# Single-residue edits to a nanobody modelled against a YgjP-like protein

The target was the YgjP-like metallopeptidase domain-containing protein from Nitrosococcus.

Target sequence: MMSSDLPAYRVRVSSRARHVRIQVSAEEGVIVVLPQTVDPASVPALLWKKKAWLDRTLSQFEGLQHQPPLATQETSPTLICLRAINQQFYITYHKDANPSLHIHTLGNRLLLRGHVTHYFLVKQTLQRWLTEQAHLHLPPWLETVSKEISLKHFKTIIRGQRTRWASCSQRQTISLNHKLLFLPPHLVRYVFLHELVHLVHFNHSPRFWTLLTHFESNCRSLDQELRRAGHYVPAWAERR

Starting nanobody, numbered sequentially along the chain: EVQLVESGGGLVQAGGSLRLSCVASGITIKNNYMAWYRQPPGNERDWVATIYGGWINYADSVKGRFTVSRDNAKNTLYLQMNSLEPEDTATYYCWDLTELIWGQGTLVTVSS

Backbone model:
Amino acid sequence: MMSSDLPAYRVRVSSRARHVRIQVSAEEGVIVVLPQTVDPASVPALLWKKKAWLDRTLSQFEGLQHQPPLATQETSPTLICLRAINQQFYITYHKDANPSLHIHTLGNRLLLRGHVTHYFLVKQTLQRWLTEQAHLHLPPWLETVSKEISLKHFKTIIRGQRTRWASCSQRQTISLNHKLLFLPPHLVRYVFLHELVHLVHFNHSPRFWTLLTHFESNCRSLDQELRRAGHYVPAWAERR
Amino acid sequence: EVQLVESGGGLVQAGGSLRLSCVASGITIKNNYMAWYRQPPGNERDWVATIYGGWINYADSVKGRFTVSRDNAKNTLYLQMNSLEPEDTATYYCWDLTELIWGQGTLVTVSS
């Protein structure tokens, strides 16, 4: 049993739904799908009824939480700061007749050419670029930390998870959110240490914290700092 | 009762060899993260090597000279130390990272 309160949730009304459904995922959290005939005011009572199941299911997503802002004004950026790798990229937009977008990296400059007034295309293009940067920089860095503390994982994948900075599977796959690139290096290192210790202790037990403290004595303070680190991520990098 | 007991330490001349053993009782070490640490006189414990399954990682200062192995039938972890140098003088400890249990240590003294 994890909490005395209901978890955060969203309600989605679906014309195709026949029954109320509760969906839980690492990316979207708790989504309650309602038929059009069901009053949304009934949702809290339903969730209380399923509280034990919700708590057990959510515990499967233990790990470093990242909660994106819900309503954010978004505009095309002119500067990208990747604090994790101490790099800044200045963005130039060049409109032409091409209906698509191309991105070129020239040192510390990014050139986007094409349909640059279409914000959604710009956002998608920058997110793909961010994923490429993450593939280039995060796995080698994780490998360095893995060797430093001698905890070996099977593989690394890069994802744009909505609610987590990273996760570790029971098959020893460490999933890293590409948004880690916006964090200061000391927080990225803490995320790596946290996930590597999950290779030995899957739950946040006293044994987990004891081992993590052996590798990073400030782990409790860093954990608190990370919980507030969502402000480092620009709106264009959030999915949905 | 759960314990790790190291043995095989002693006095050896520079250039010599020793083999340390760490015998586990009350636990099975086959699938655990196991490590060797050493504590030079008057200093903190330093990491020497870690083994998990077939994967082994060594500190730079001992690579090529020390070899870790495990005998699962005897529930025993080994450290073969070759080409010993005076700076290898330390109390050597076995650590089970999964169970969070340290051995009592065995002293290795390397004379010049």
């Amino acid at each position: 049993m994890m909490s005395s309160d209901l978890p955060a949730y969203r309600v989605r009304v679906s014309s195709r739904a026949r029954h109320v459904r509760i969906q839980v995922s690492a990316e979207e959290g708790v989504i309650v799908v309602l038929p059009q005939t069901v009053d949304p005011a009934s949702v809290p009572a339903l969730l209380w009824k399923k509280k034990a199941w919700l708590d057990r299911t959510l515990s499967q997503f233990e790990g470093l939480q990242h909660q994106p802002p819900l309503a954010t004004q978004e505009t095309s950026p002119t500067l990208i700061c990747l604090r994790a790798i101490n790099q800044q990229f200045y963005i130039t937009y060049h409109k032409d007749a091409n209906p698509s977008l191309h991105i070129h990296t020239l040192g510390n400059r990014l050139l986007l050419r094409g349909h640059v007034t279409h914000y959604f295309l710009v956002k998608q293009t920058l997110q793909r670029w961010l994923t490429e940067q993450a593939h280039l920089h995060l796995p080698p860095w994780l490998e360095t930390v893995s060797k430093e503390i001698s905890l070996k994982h099977f593989k690394t994948i890069i994802r744009g998870q909505r609610t987590r900075w990273a996760s570790c599977s029971q098959r020893q796959t460490i999933s890293l959110n590409h948004k880690l690139l916006f964090l200061p290096p000391h927080l990225v290192r803490y995320v790596f240490l946290h996930e590597l210790v999950h290779l030995v202790h899957f739950n946040h037990s006293p044994r987990f914290w004891t081992l993590l403290t052996h590798f990073e004595s400030n782990c409790r303070s860093l954990d608190q700092e990370l919980r507030r680190a969502g402000h480092y991520v620009p709106a264009w990098a959030e999915r949905r | 009762e759960v314990q790790l007991v190291e043995s095989g330490g002693g006095l050896v001349q520079a250039g010599g060899s020793l083999r340390l053993s760490c015998v586990a009782s009350g636990i099975t070490i086959k699938n655990n993260y196991m490590a060797w640490y050493r504590q030079p006189p008057g200093n903190e414990r330093d990491w020497v090597a870690t083994i998990y399954g077939g994967w082994i990682n060594y500190a730079d200062s001992v690579k090529g000279r020390f070899t870790v192995s495990r005998d699962n039938a005897k529930n025993t972890l080994y450290l073969q130390m070759n080409s010993l140098e005076p700076e290898d003088t330390a109390t050597y400890y076995c650590w089970d990272l999964t169970e969070l249990i340290w051995g009592q240590g065995t002293l290795v003294t390397v004379s010049s």

All structures and binding outcomes here came from prediction, not measurement.

## Trial 1: Leu100→Val

Leu100→Val, in the binder's CDR3, was predicted to be harmful. Leucine had rested against target Arg207, Thr210 and Leu211, whereas the variant could not be placed reliably. The shorter valine may have reached this helical surface less well.

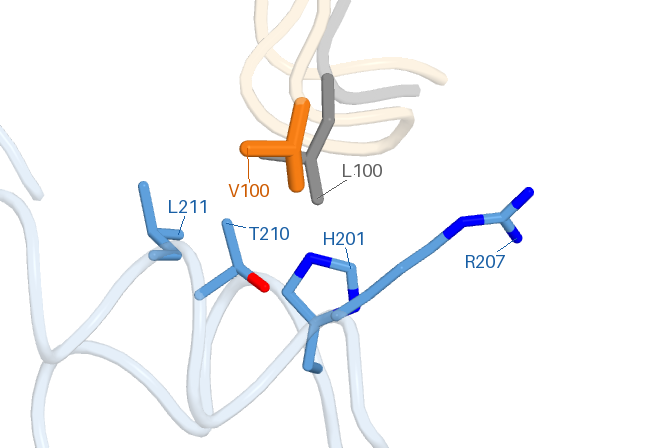
Leu100→Val is shown with the old side chain in gray, the new in orange, and target His201, Arg207, Thr210 and Leu211 in blue. Only one of the repeated predictions is pictured each time, with dashes for its possible hydrogen bonds; the text follows the consensus of the predictions, so the two can differ.

## Trial 2: Leu100→Gln

The calculation strongly disfavored Leu100→Gln. No dependable binding mode emerged, suggesting that a polar amide was a poor substitute for leucine's hydrocarbon beside target Leu211.

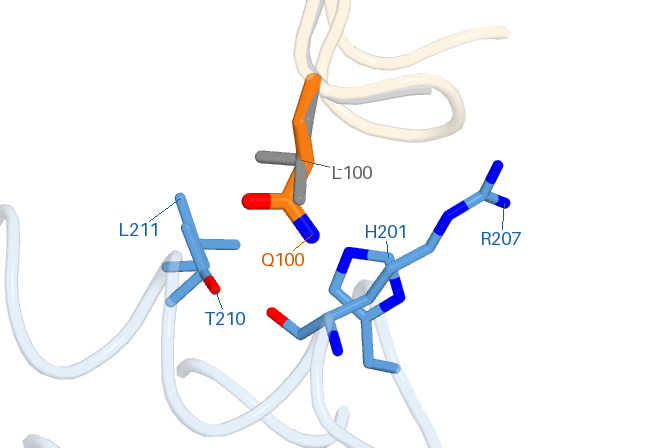
Leu100→Gln is overlaid on the earlier pose, beside target His201, Arg207, Thr210 and Leu211.

## Trial 3: Trp55→Gln

In CDR2, Trp55→Gln was predicted to be very harmful. The indole had lain against target Ser150 and Lys152, and without it the binder's position was uncertain. Glutamine probably offered too little flat surface to cover this loop.

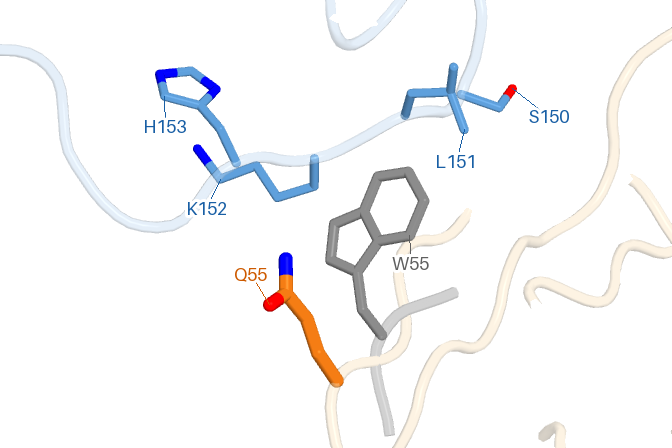
Trp55→Gln is shown with target Ser150, Leu151, Lys152 and His153.

## Trial 4: Tyr33→Leu

The CDR1 edit Tyr33→Leu was disfavored. Tyrosine had contacted target Leu151 and Val200 while hydrogen bonding to the backbone of target Lys152. Leucine is hydrophobic but has neither the ring nor the hydroxyl, which may explain why the variant found no clear placement.

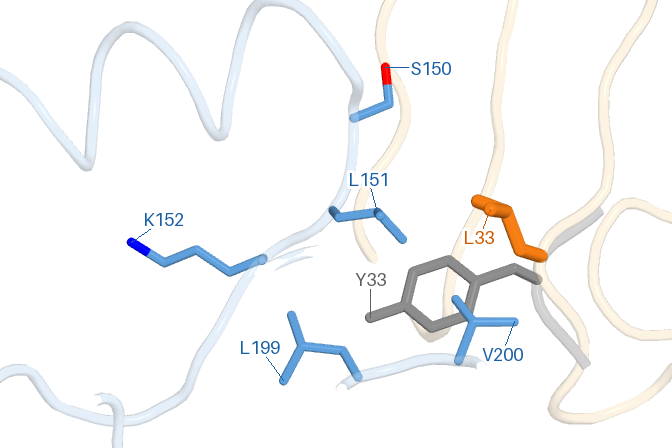
Tyr33→Leu appears beside target Leu151, Lys152, Leu199 and Val200.

## Trial 5: Thr98→Asn

Thr98→Asn, in CDR3, was predicted to be very helpful, and the variant became the incumbent. Threonine had only grazed target Val200, His201 and Arg207, whereas asparagine settled against Val200. Its longer side chain, unbranched at the β-carbon, may have fitted better there, although this modest change in contact did not fully explain so large a gain.

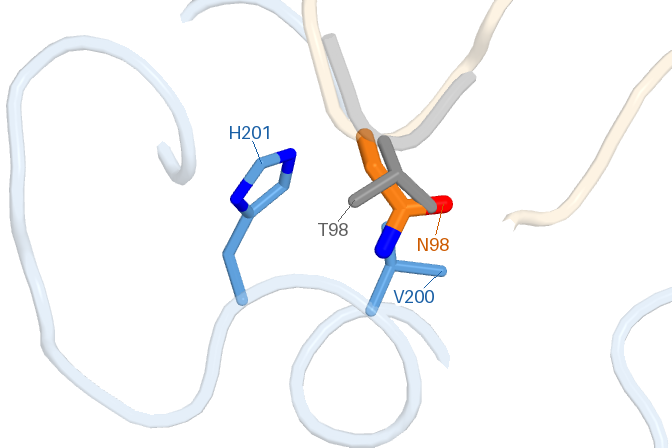
Thr98→Asn is shown with target Val200 and His201.

## Trial 6: Tyr52→Asp

Against the new incumbent, the CDR2 edit Tyr52→Asp was strongly disfavored. Tyrosine had hydrogen bonded to target Gln172 in the starting design but only brushed it in the incumbent. That faint contact did not account for the variant's uncertain placement; the added charge or lost support for CDR2 may have mattered.

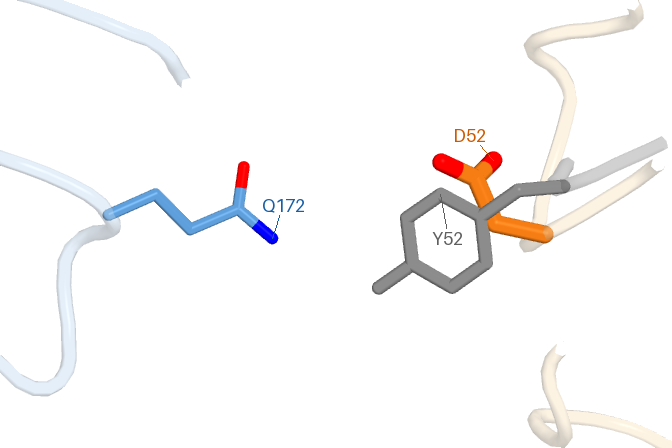
Tyr52→Asp appears next to target Gln172.

## Trial 7: Tyr33→Leu

Tyr33→Leu, repeated with Asn98 now in the binder, was predicted to be very harmful. It again removed the ring that met target Leu151 and Val200, and the complex was again poorly defined. Asn98 apparently could not make up for the missing tyrosine.

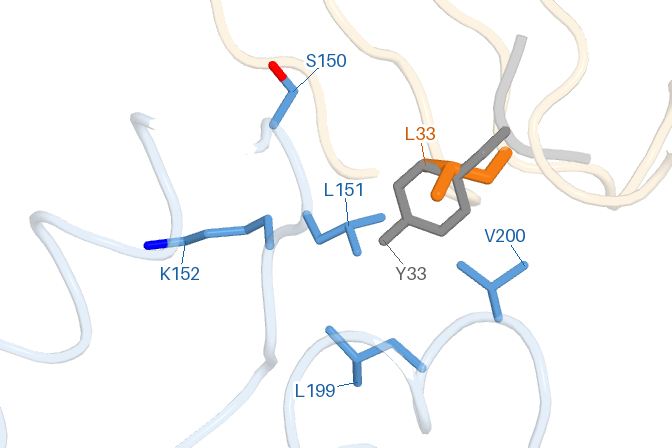
Tyr33→Leu is drawn with target Ser150, Leu151, Lys152, Leu199 and Val200.

## Trial 8: Trp55→Asn

The calculation heavily disfavored Trp55→Asn. Where tryptophan had covered target Ser150 and Lys152, asparagine made no consistent contact. Binder Tyr33 and Asn57 also lost their hydrogen bonds to the target backbone at Lys152 and Lys147, respectively, and binder Thr50 parted from target Ser150. The indole may therefore have helped hold other binder residues in position.

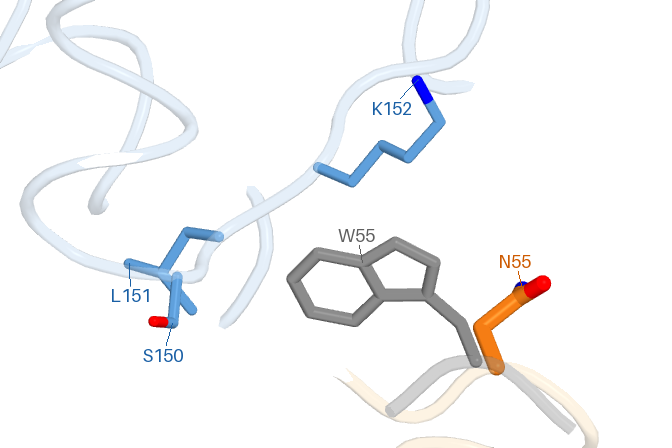
Trp55→Asn is shown with target Ser150, Leu151 and Lys152.

## Trial 9: Asn57→Gln

Asn57→Gln, in CDR2, was predicted to be highly harmful. Asparagine had hydrogen bonded to target Ser150 and the backbone of target Lys147, while the variant had no trustworthy orientation. Glutamine carries the same amide one methylene farther out, so these bonds probably depended on precise reach.

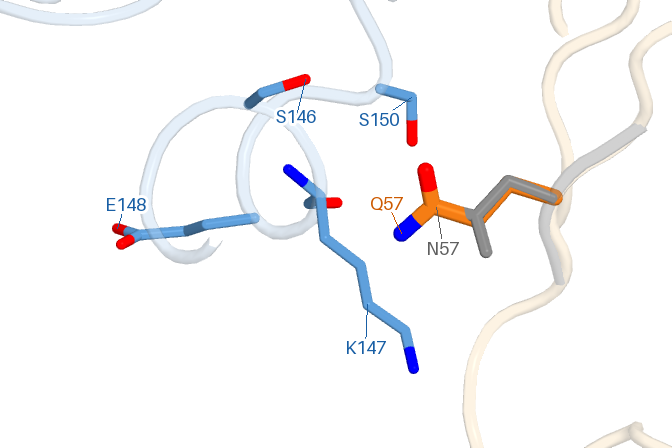
Asn57→Gln is overlaid on the earlier pose, beside target Ser146, Lys147, Glu148 and Ser150.

## Trial 10: Tyr33→Met

Tyr33→Met was strongly disfavored. Methionine could in principle suit target Leu151 and Val200, but the binder's placement became unreliable. As with leucine, hydrophobicity alone seemed unable to replace a rigid ring that also bonded to the backbone of target Lys152.

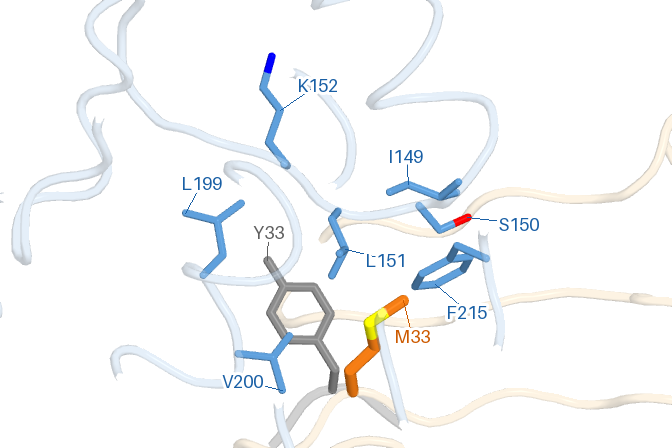
Tyr33→Met appears among target residues including Leu151, Lys152, Leu199, Val200 and Phe215.

## Trial 11: Leu97→Phe

In CDR3, Leu97→Phe was predicted to be very harmful. Leucine had touched target Leu211, and its backbone had hydrogen bonded to target His201. The variant gave no well-defined complex, perhaps because the larger, stiffer phenyl group crowded this spot.

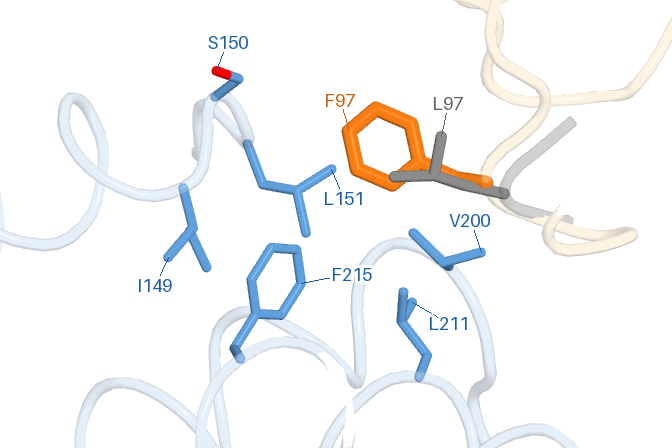
Leu97→Phe is shown with target residues including Leu151, Val200, Leu211 and Phe215.

## Trial 12: Tyr33→His

The calculation disfavored Tyr33→His, though less severely than leucine or methionine on the same incumbent. Histidine kept the contacts with target Leu151 and Val200 but lost the hydrogen bond to the backbone of target Lys152. This suggested that an aromatic ring preserved the fit, while the bond needed tyrosine's longer reach.

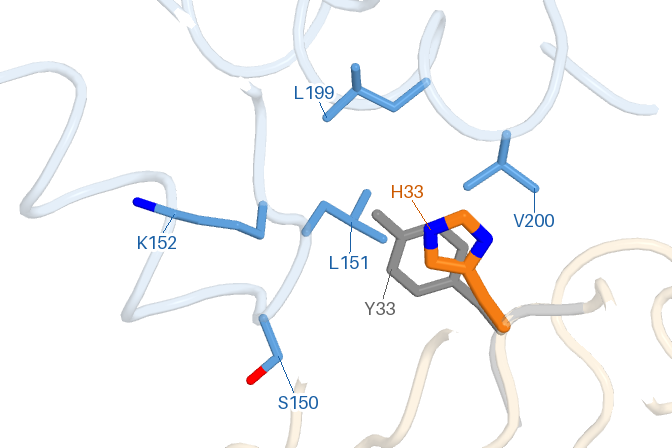
Tyr33→His is drawn beside target Leu151, Lys152, Leu199 and Val200.

## Trial 13: Trp55→Tyr

Trp55→Tyr was predicted to be highly harmful. Tyrosine formed no lasting contact in place of tryptophan's with target Ser150 and Lys152. Hydrogen bonds also disappeared between binder Tyr33 and target Lys152, and from binder Asn57 to target Lys147 and Ser150. A smaller aromatic ring apparently could not stand in for the indole.

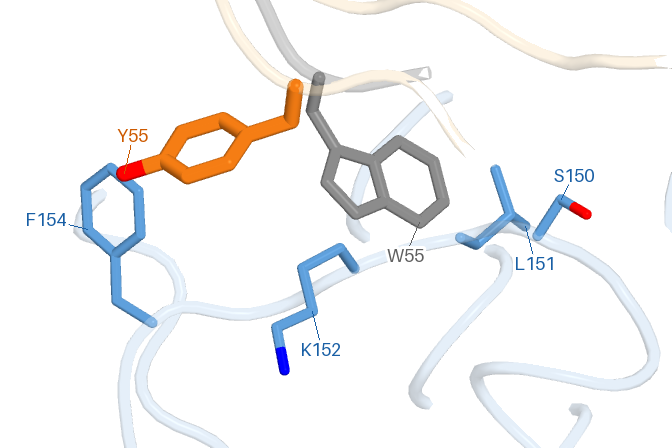
Trp55→Tyr is shown with target Ser150, Leu151, Lys152 and Phe154.

## Trial 14: Trp55→Leu

Trp55→Leu was heavily disfavored. With the indole gone from target Ser150 and Lys152, the binding mode was unresolved. Amide, phenolic and aliphatic replacements had all fared poorly, pointing to tryptophan's size and shape as the likely requirement.

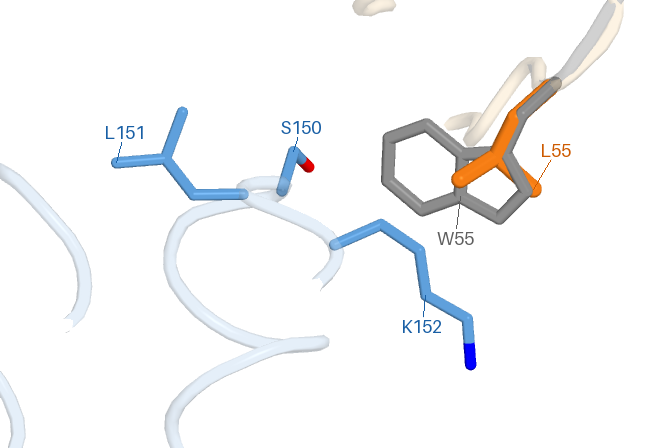
Trp55→Leu is overlaid on the earlier pose, beside target Ser150, Leu151 and Lys152.

## Trial 15: Leu97→Pro

The calculation strongly favored Leu97→Pro, which joined Asn98 in the incumbent. Leucine's contact with target Leu211 and backbone bond to target His201 gave way to proline nestling against target Leu151 and Val200.

The binder also shifted, and its Tyr33 gained contact with target Leu199. Framework Tyr37 left target His214 to lie against target Ser150 and hydrogen bond to its backbone, while framework Trp47 moved off that serine. Proline restricts the backbone and has no amide hydrogen to donate, so it may have reshaped CDR3. The gain could have come from this whole rearrangement as much as from proline's own contacts.

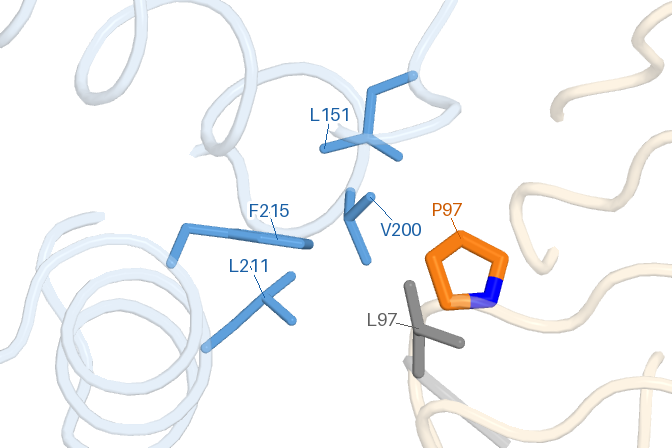
Leu97→Pro appears with target Leu151, Val200, Leu211 and Phe215.

## Trial 16: Pro97→Ser

Pro97→Ser was predicted to be very harmful. It removed the ring that had met target Leu151 and Val200, leaving the binder without a convincing placement. Serine is small but polar and more flexible, so it probably supplied neither the nonpolar surface nor the backbone constraint.

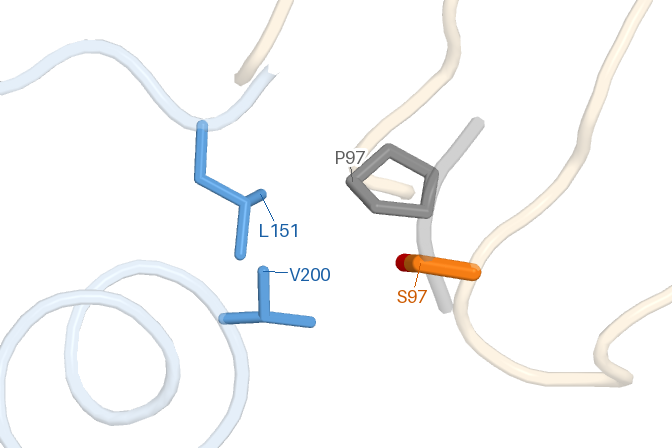
Pro97→Ser is shown beside target Leu151 and Val200.

## Trial 17: Leu100→Val

Leu100→Val was this time predicted to be harmless but no real improvement, so the incumbent stayed. Leucine had contacted target Leu211 and His214; valine kept only His214, and binder Tyr52 lost touch with target Gln172. The contrast with trial 1 suggested that the shifted interface relied less on leucine's reach.

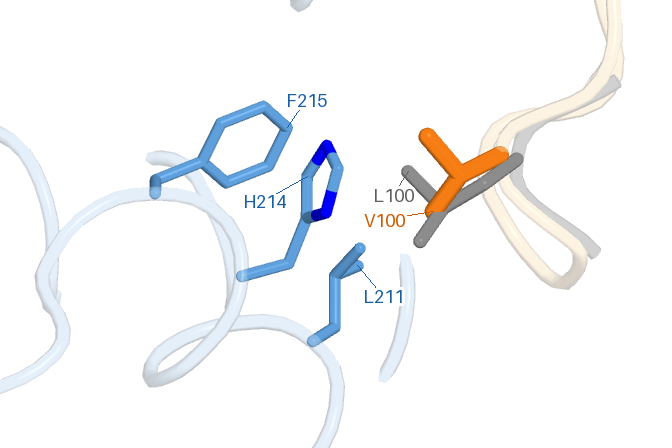
Leu100→Val is drawn with target Leu211, His214 and Phe215.

## The final design and what the target favors

The best design carried Leu97→Pro/Thr98→Asn. It was strongly favored over the start, and its interface was predicted with confidence.

Final sequence: EVQLVESGGGLVQAGGSLRLSCVASGITIKNNYMAWYRQPPGNERDWVATIYGGWINYADSVKGRFTVSRDNAKNTLYLQMNSLEPEDTATYYCWDPNELIWGQGTLVTVSS

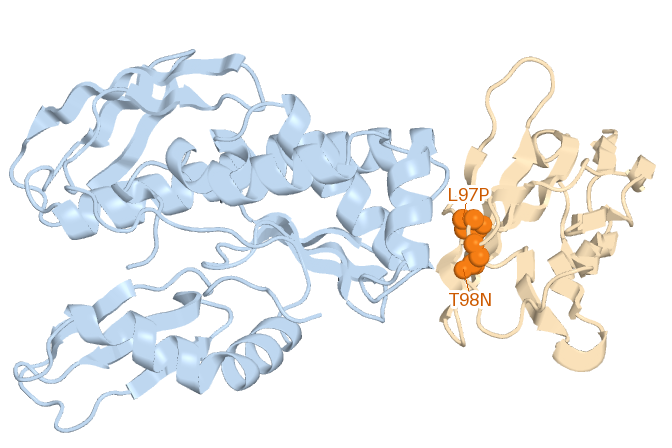
The final complex is shown with the target in pale blue, the binder in pale orange, and the Leu97→Pro/Thr98→Asn side chains as orange spheres.

The predictions favored a binder that covered the hydrophobic patch of target Leu151, Leu199 and Val200 and hydrogen bonded to the nearby loop backbone. Binder position 33 did both, and was best served by tyrosine's ring and hydroxyl. Position 97 favored compact, rigid proline. Position 98 favored asparagine, which met target Val200 and, in the final model, bonded through its backbone to target Arg207.

In CDR2, the calculation preferred tyrosine at 52, a broad indole at 55 and a short amide at 57. These were tested only before the shift; afterwards Tyr52 met target Gln172, Trp55 lay against target Arg171, and Asn57 touched target Phe154 and bonded to Gln172. Framework Tyr37, CDR3 Trp95 and framework Trp102 gathered around target Ser150, and binder Glu99 formed a salt bridge with target Arg207, but none of these was edited.

The predictions argued against aliphatic residues or histidine at binder position 33, aspartate at 52, smaller side chains at 55, a longer amide at 57, phenylalanine or serine at 97, and glutamine at 100. Leucine suited position 100 in both poses, whereas valine was tolerated only in the design carrying Pro97 and Asn98.